Q: The target is the bacterial cysteine protease YraA: MMKLNKILAMTALAVSSVAQADEVLVVMSDVSEMQLKGGYNYQTGVYLNELMEPVKLLLDAGHTLTFATPTGQAPTLDPVSDTPSHFLDESDTNYQSHKALFEQLQLTDKAASPVVSFSRIEQMGIESFDAVFVPGGHAPLGDLVANDQLGEFLRHFNAEGKPTALVCHGPIALLSSMPNSKEFERKLKAGEQPQPSEGWPYAGYQMTTFSNTEETVATQYYLGGDELYFWPQDALIHAGAKYSKGEQDWHPHIVVDRELITGQNNKSSVGVAQALLKALD
The starting design is an 89-residue minibinder: VSFGFLSESQFASFFSAALFFAQQNGFSEERIEESFRRMYEVIRAQYGDPENEADLRELFEYMARFLRENPGATYAEIRRAYEEFQRSR

Structure prediction before any mutation:
Amino acid sequence: MMKLNKILAMTALAVSSVAQADEVLVVMSDVSEMQLKGGYNYQTGVYLNELMEPVKLLLDAGHTLTFATPTGQAPTLDPVSDTPSHFLDESDTNYQSHKALFEQLQLTDKAASPVVSFSRIEQMGIESFDAVFVPGGHAPLGDLVANDQLGEFLRHFNAEGKPTALVCHGPIALLSSMPNSKEFERKLKAGEQPQPSEGWPYAGYQMTTFSNTEETVATQYYLGGDELYFWPQDALIHAGAKYSKGEQDWHPHIVVDRELITGQNNKSSVGVAQALLKALD
Amino acid sequence: VSFGFLSESQFASFFSAALFFAQQNGFSEERIEESFRRMYEVIRAQYGDPENEADLRELFEYMARFLRENPGATYAEIRRAYEEFQRSR
């Protein structure tokens, strides 16, 4: 009496989980010049490392990027950012590789830039994007604080729990999601301390942005001793943010709260990108 | 020149940015000198005394001459002049 043991060797087909490329919206200012409180003008734009450290990491991970400015005009590069010293490792080799990719992308080229308008993003549908990234430089203070279209995009990302990453002065863009963002901005520019807006989706979120102690240094070095009408740390605190900063200025400080990822300064750009990649994983 | 946790590269960037702003806004040499002193005082107040403080007067004199000799210098050219000063120390 023979017992045949049929061990059913289930050949588990290893279904390779092919990571789907996520669609990341990269929002930049198209402001190239800002009038300062004392009457001088500051030549501004995006910071090279704050854009390119995250962009390179996202592209290397296989994600798709769409670059947008409010009007679809190509952004400008802040000239003082075109240097190794703002990069996390301050390496000339790393700077040169990121600068080469930046030149290849042609983001600042007025004729060849792939940058699209916020109206084009609306036509594409904001729901088709999986995350948003906002680099710094001072330029976001000029046109991203009270932009109604950006406000609608950020409300979508908040409502859907989609990763929302911002660095340096970039977090000022969160104010645009406020129902009364234009009036809030007007009060900030007038030197008032506006009250928190009812309905700001980021009220009570833990976050960071360029600190007042860092802005004090930037005032003397980048702004010639003239100053901004309002500072990002103060503005976010007035709006109802739970602000924190790192123990040392000009060192990485990243805050993650729910879908929101914020970096304090230029040295926080890699850390913000790494947190964004983790959230997309 | 360095300040504790600020690298020489970061300070070079700060200093070069200040000179670039001054040039873009037509600061007089007297105004630039005053701004340099104020820049230094802000960093010292926030981050403590620099290493190699004695070199700051020489740095200013070198860079002021550079700007006189190179009207309309770009940020990159100002930064390179700073680095040439560092190598000549």
How does it sit?

A: Every structure and effect here is predicted, with no binding measurements behind it. The binder's first helix lays Phe14 and Ala18 against the target's Tyr221, and Phe21 among the target's Leu36, Tyr40, Tyr42 and residues 222–224. Its second helix runs along the target's Thr213 to Tyr221, while its N-terminal loop reaches the target's Trp250 and Glu90.

Q: In round one, is F27M+Y40F tolerated without loss of affinity?

A: Yes, predicted affinity is about unchanged, and the starting design remains the parent sequence. Binder Met27 rests on target Tyr40 as phenylalanine did, so a ring seems optional there. The binder's own Tyr40 had no stable contact, and its replacement only grazes target Tyr221.

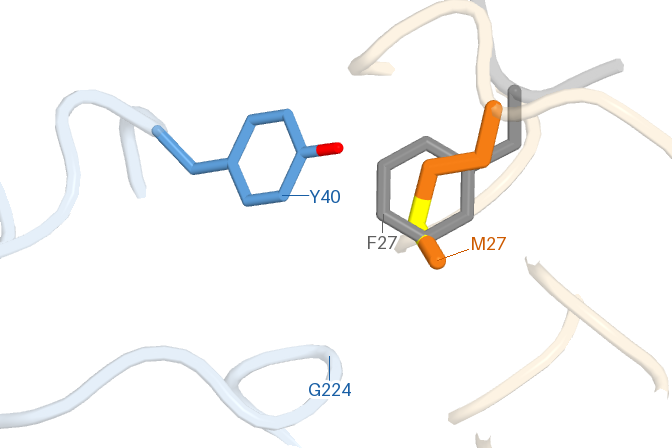
F27M beside target Tyr40 and Gly224, with the old side chain gray, the new one orange and target residues blue. Dashes in these pictures mark polar contacts in a single prediction; the text counts only contacts that most of the models share.

Q: How should R38H+V42P rank against the parent sequence?

A: Far below it in predicted binding. Binder His38 gains a backbone hydrogen bond to target Gln220, but Pro42 loses valine's packing on target Thr216 and Gln220. Binder Ile43 and Gln46 also shed contacts, suggesting that proline distorts the second helix.

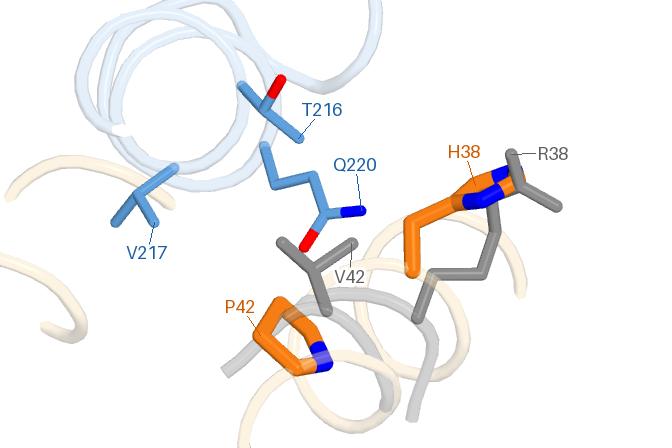
V42P and R38H near target Thr216, Val217 and Gln220.

Q: Does I43L+Q46L help or hurt?

A: It helps predicted binding and becomes the parent sequence. Binder Leu43 keeps isoleucine's contacts with target Val217 and Tyr221. Leu46 gives up glutamine's hydrogen bond to the backbone of target Thr213 but still lies against Thr213 and Thr216. Their methyl groups may suit a nonpolar partner, though either mutation could be responsible.

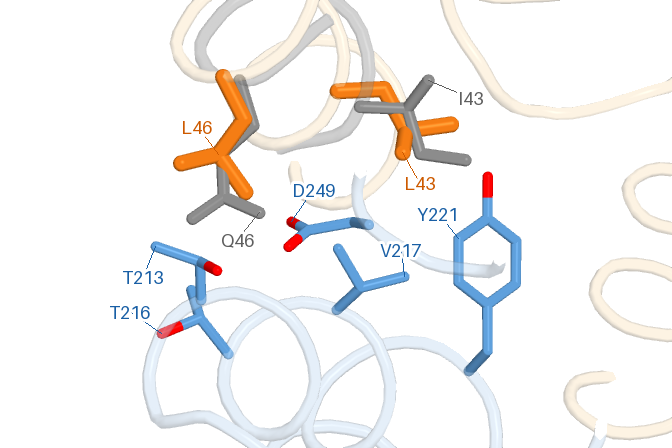
Q46L and I43L with target Thr213, Thr216, Val217 and Tyr221.

Q: With Q10L+A45E, does the binder become less sticky toward the target?

A: No, it is predicted to become stickier, and both mutations are carried forward. Binder Gln10 only brushed the target, whereas Leu10 settles against its Ser85, Trp250 and Lys267, plausibly burying more nonpolar surface. Binder position 45 has no lasting contact before or after.

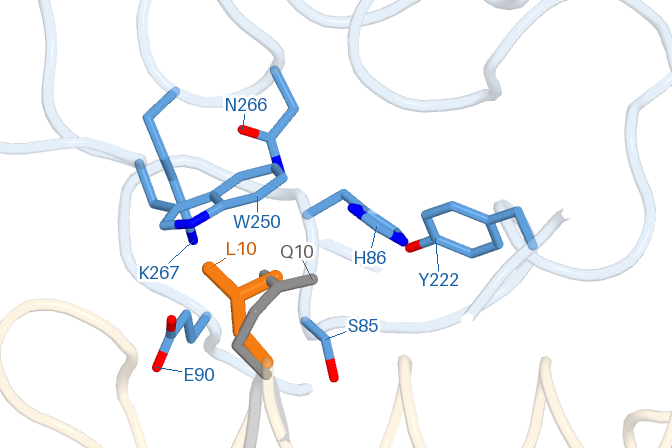
Q10L among target residues including Ser85, Trp250 and Lys267.

Q: Is F5W+L10M tolerated?

A: Yes, with computed affinity about level, so the parent sequence stays. Binder Met10 keeps leucine's partners. Trp5 retains phenylalanine's contact with target Gln248, adding His251 and a hydrogen bond to the Asp249 backbone. Meanwhile, binder Phe21 loses target Tyr222, which may offset those gains.

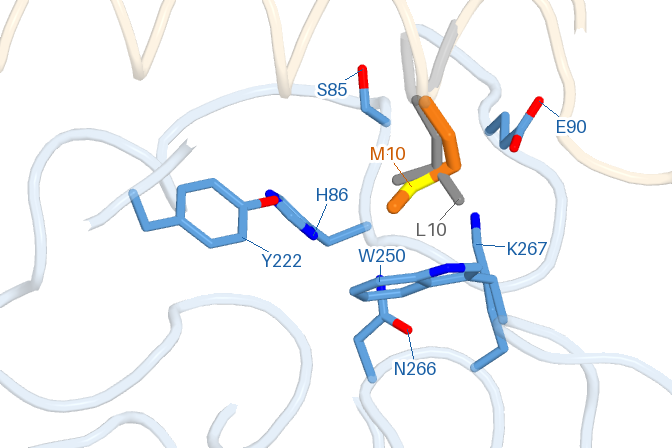
L10M with target Ser85, Trp250 and Lys267.

Q: Where does L6E+N25K rank?

A: Below the parent sequence in the predictions. Binder Glu6 trades leucine's packing on target Trp250 for a hydrogen bond to His251. Lys25 forms a salt bridge with target Asp226, abandoning asparagine's contacts with target Tyr40 and Asn41. Three binder phenylalanines each lose a contact, and the new pairings, probably competing with water, seem not to compensate.

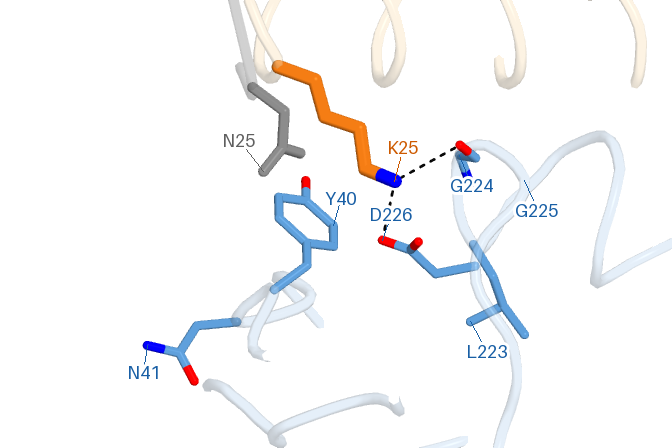
N25K near target Tyr40, Asn41 and Asp226.

Q: Does F21H+L43R help or hurt?

A: It hurts modelled binding. Binder His21 hydrogen-bonds to the backbone of target Tyr222, but keeps only Tyr42 and Tyr222 from phenylalanine's broad pocket. Binder Arg43 loses target Val217 and scarcely reaches Tyr221. Both sites appear to prefer hydrophobic side chains.

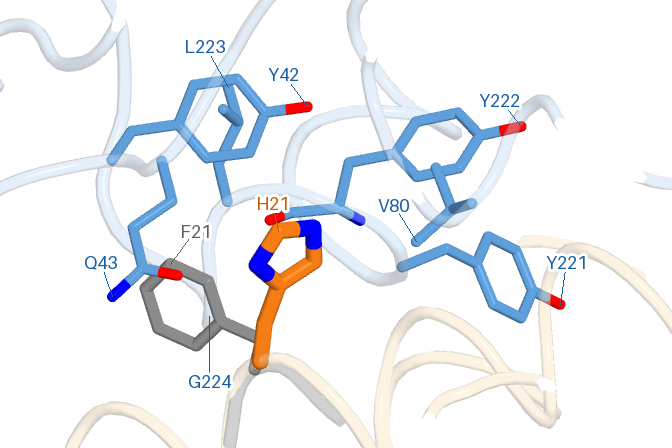
F21H with target Tyr42, Tyr222, Leu223 and Gly224.

Q: Does S7K+N25I make the binder less sticky?

A: Yes, it is expected to be less sticky. Binder Lys7 replaces serine's hydrogen bond to target Glu90 with a salt bridge, but lies near target Lys267, which may repel it. Binder Ile25 stays on target Tyr40 without asparagine's bond to the Asn41 backbone.

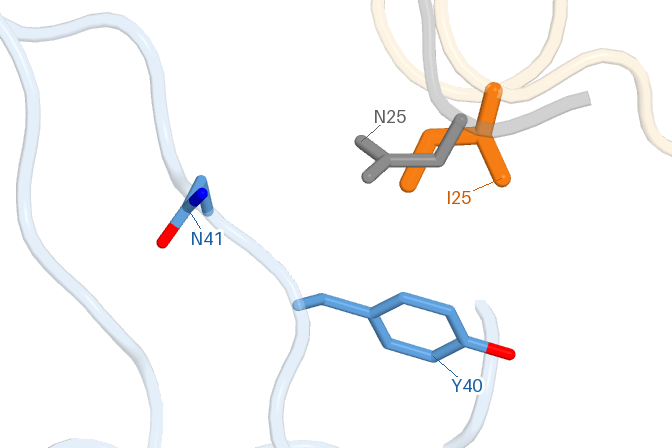
N25I beside target Tyr40 and Asn41.

Q: Is S7R+F11P tolerated without losing affinity?

A: No, predicted affinity falls sharply. Binder Arg7 loses the bond to target Glu90, and Pro11 loses phenylalanine's faint touch on target Tyr221. Binder Ser9 and Leu10 also leave target Ser85, perhaps because proline unsettles the start of the first helix.

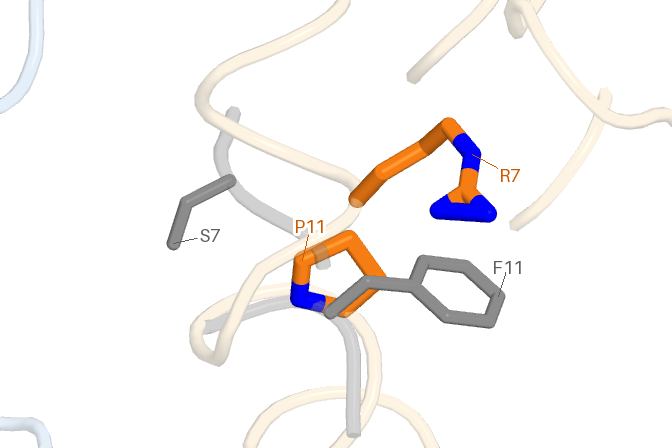
S7R and F11P, with the old binder overlaid on the new pose and no target residue close enough to draw.

Q: How should F20L+M39G rank?

A: Above the parent sequence in predicted binding, so it takes over. Binder Leu20 keeps phenylalanine's contact with target Pro79. Gly39 gives up methionine's packing on target Gln220 and Tyr221 but gains a backbone hydrogen bond to Tyr221. Binder Gln24 and Phe27 newly press against target Gln43 and Gly224, respectively, so trimming bulk may allow a closer fit.

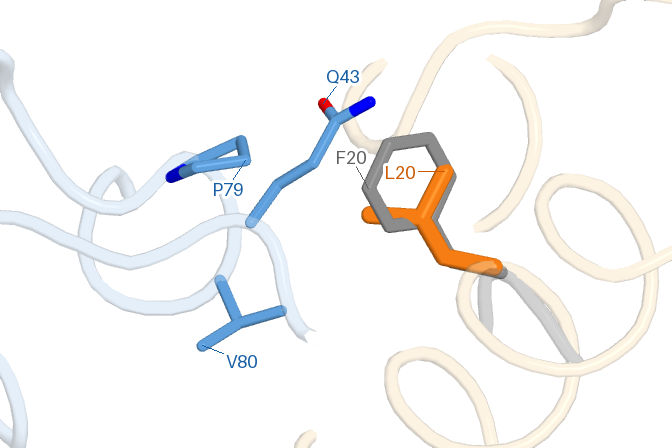
F20L near target Gln43, Pro79 and Val80.

Q: Does S13M+S35F help or hurt?

A: It hurts predicted binding badly. Binder Met13 exchanges serine's hydrogen bond to target His86 for packing on Ser85 and His86. Phe35 leans on target Gln220 and Gly224, where serine barely reached Gly224. Binder Leu10, Leu20 and Phe21 each lose a contact, as though the added bulk props the surfaces apart.

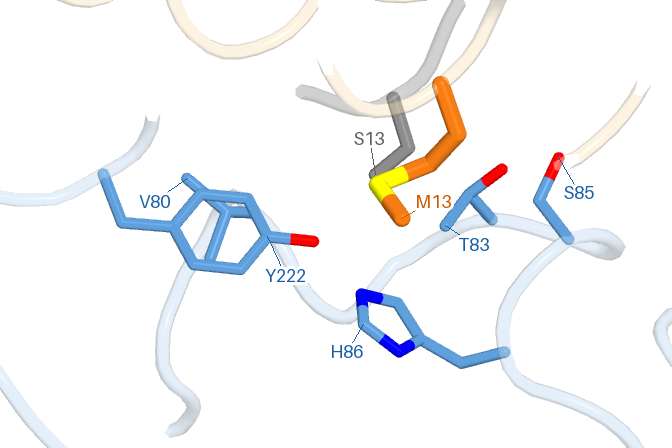
S13M with target Thr83, Ser85 and His86.

Q: With F15M+Y40R, is the binder less sticky?

A: Yes, according to the predictions. Binder position 15 skims target Tyr221 before and after, while Arg40 turns a similarly faint contact into a backbone hydrogen bond. Farther away, binder Leu10 and Ser13 lose target Ser85 and His86, respectively. Contacts at the mutated sites do not explain the decline.

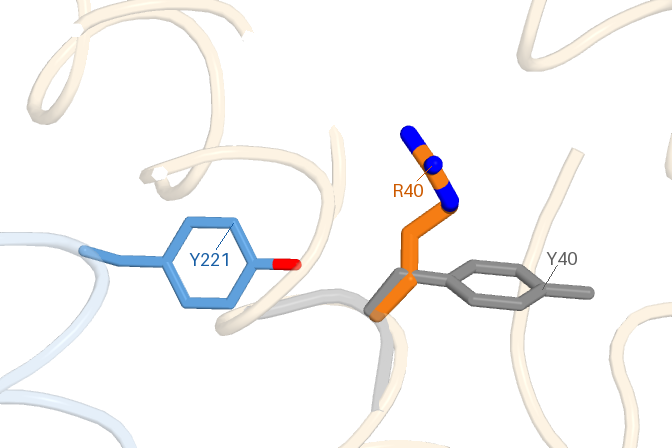
Y40R beside target Tyr221.

Q: Is Q24T+N25I tolerated?

A: Yes, modelled affinity holds about steady, and the parent sequence is kept. Binder Thr24 loses glutamine's hydrogen bond to target Gln43, and Ile25 again keeps target Tyr40 but loses Asn41. Those bonds seem dispensable, which points to S7K as the likelier cause of the earlier S7K+N25I decline.

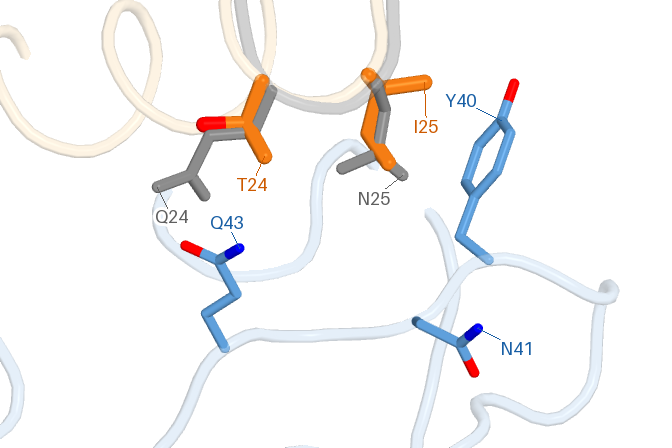
N25I and Q24T with target Tyr40, Asn41 and Gln43.

Q: Where does S7Q+N25D rank?

A: Far below the parent sequence in computed binding. Binder Gln7 loses target Glu90, while Asp25 stays on target Tyr40 and bonds to it instead of Asn41. Binder Ser9 and Ser13 also lose hydrogen bonds to target Ser85 and His86. Longer side chains at position 7 may disturb this polar network, though Asp25 could share the blame.

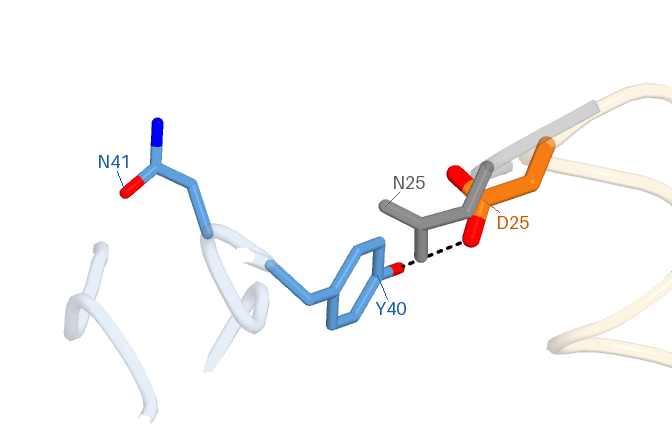
N25D beside target Tyr40 and Asn41.

Q: Does F5T+F21T help or hurt?

A: It hurts predicted affinity. Binder Thr5 loses phenylalanine's contacts with target Gln248, Asp249 and His251, and Thr21 only grazes the pocket its ring once filled. Threonine is probably too small to cover either surface.

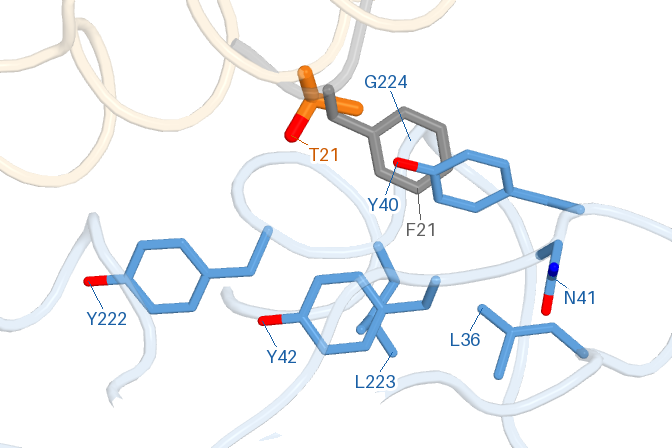
F21T among target Leu36, Tyr40, Tyr42 and Tyr222.

Q: Does A17G+L46Y leave the binder less sticky?

A: Yes, weaker binding is predicted. Binder Tyr46 keeps leucine's contact with target Thr213 and adds a hydrogen bond to Thr216. However, Gly17 loses alanine's snug fit against target Val80 and Tyr222, and binder Tyr75 comes off target Pro79 and Val80. The missing methyl may leave a gap or loosen the helix.

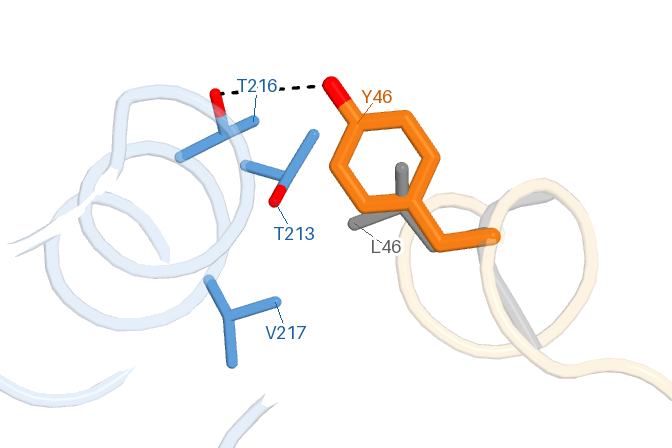
L46Y with target Thr213, Thr216 and Val217.

Q: Which design comes out best overall?

A: The one carrying Q10L+F20L+M39G+I43L+A45E+Q46L. It is predicted to bind far better than the starting design, with a confidently modelled interface.
Its sequence is: VSFGFLSESLFASFFSAALLFAQQNGFSEERIEESFRRGYEVLRELYGDPENEADLRELFEYMARFLRENPGATYAEIRRAYEEFQRSR

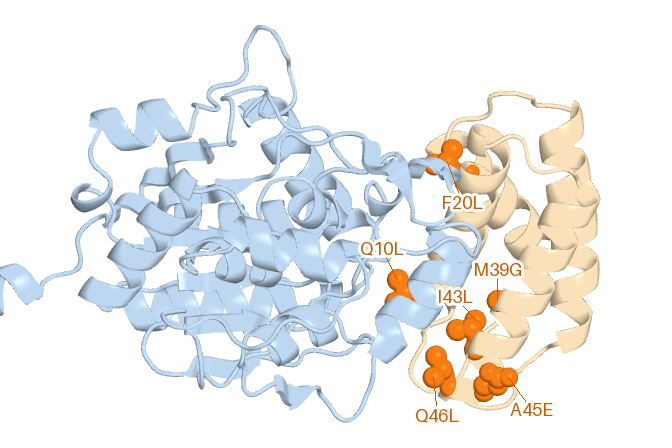
The final complex, with the target pale blue, the binder pale orange and side chains that differ from the start as orange spheres.

Q: What does this target want from a binder?

A: Mutations came in pairs, so individual preferences are inferences. The predictions favor hydrophobic coverage: binder Phe21 in the pocket around target Tyr42 and Tyr222, Phe14, Val42 and Leu43 around target Val217, and Leu46 on target Thr213. Near target Trp250, they favor an aromatic at binder position 5, leucine at 6, and leucine or methionine at 10.

They also favor compact residues where the surfaces come close: binder Ala17, Ser35 and Gly39, with Ser7 and Ser13 bonding to target Glu90 and His86. Binder positions 24, 25 and 27 allow some variation. The predictions weigh against helical prolines, extra bulk at those small sites, and trading hydrophobic packing for a new hydrogen bond or salt bridge.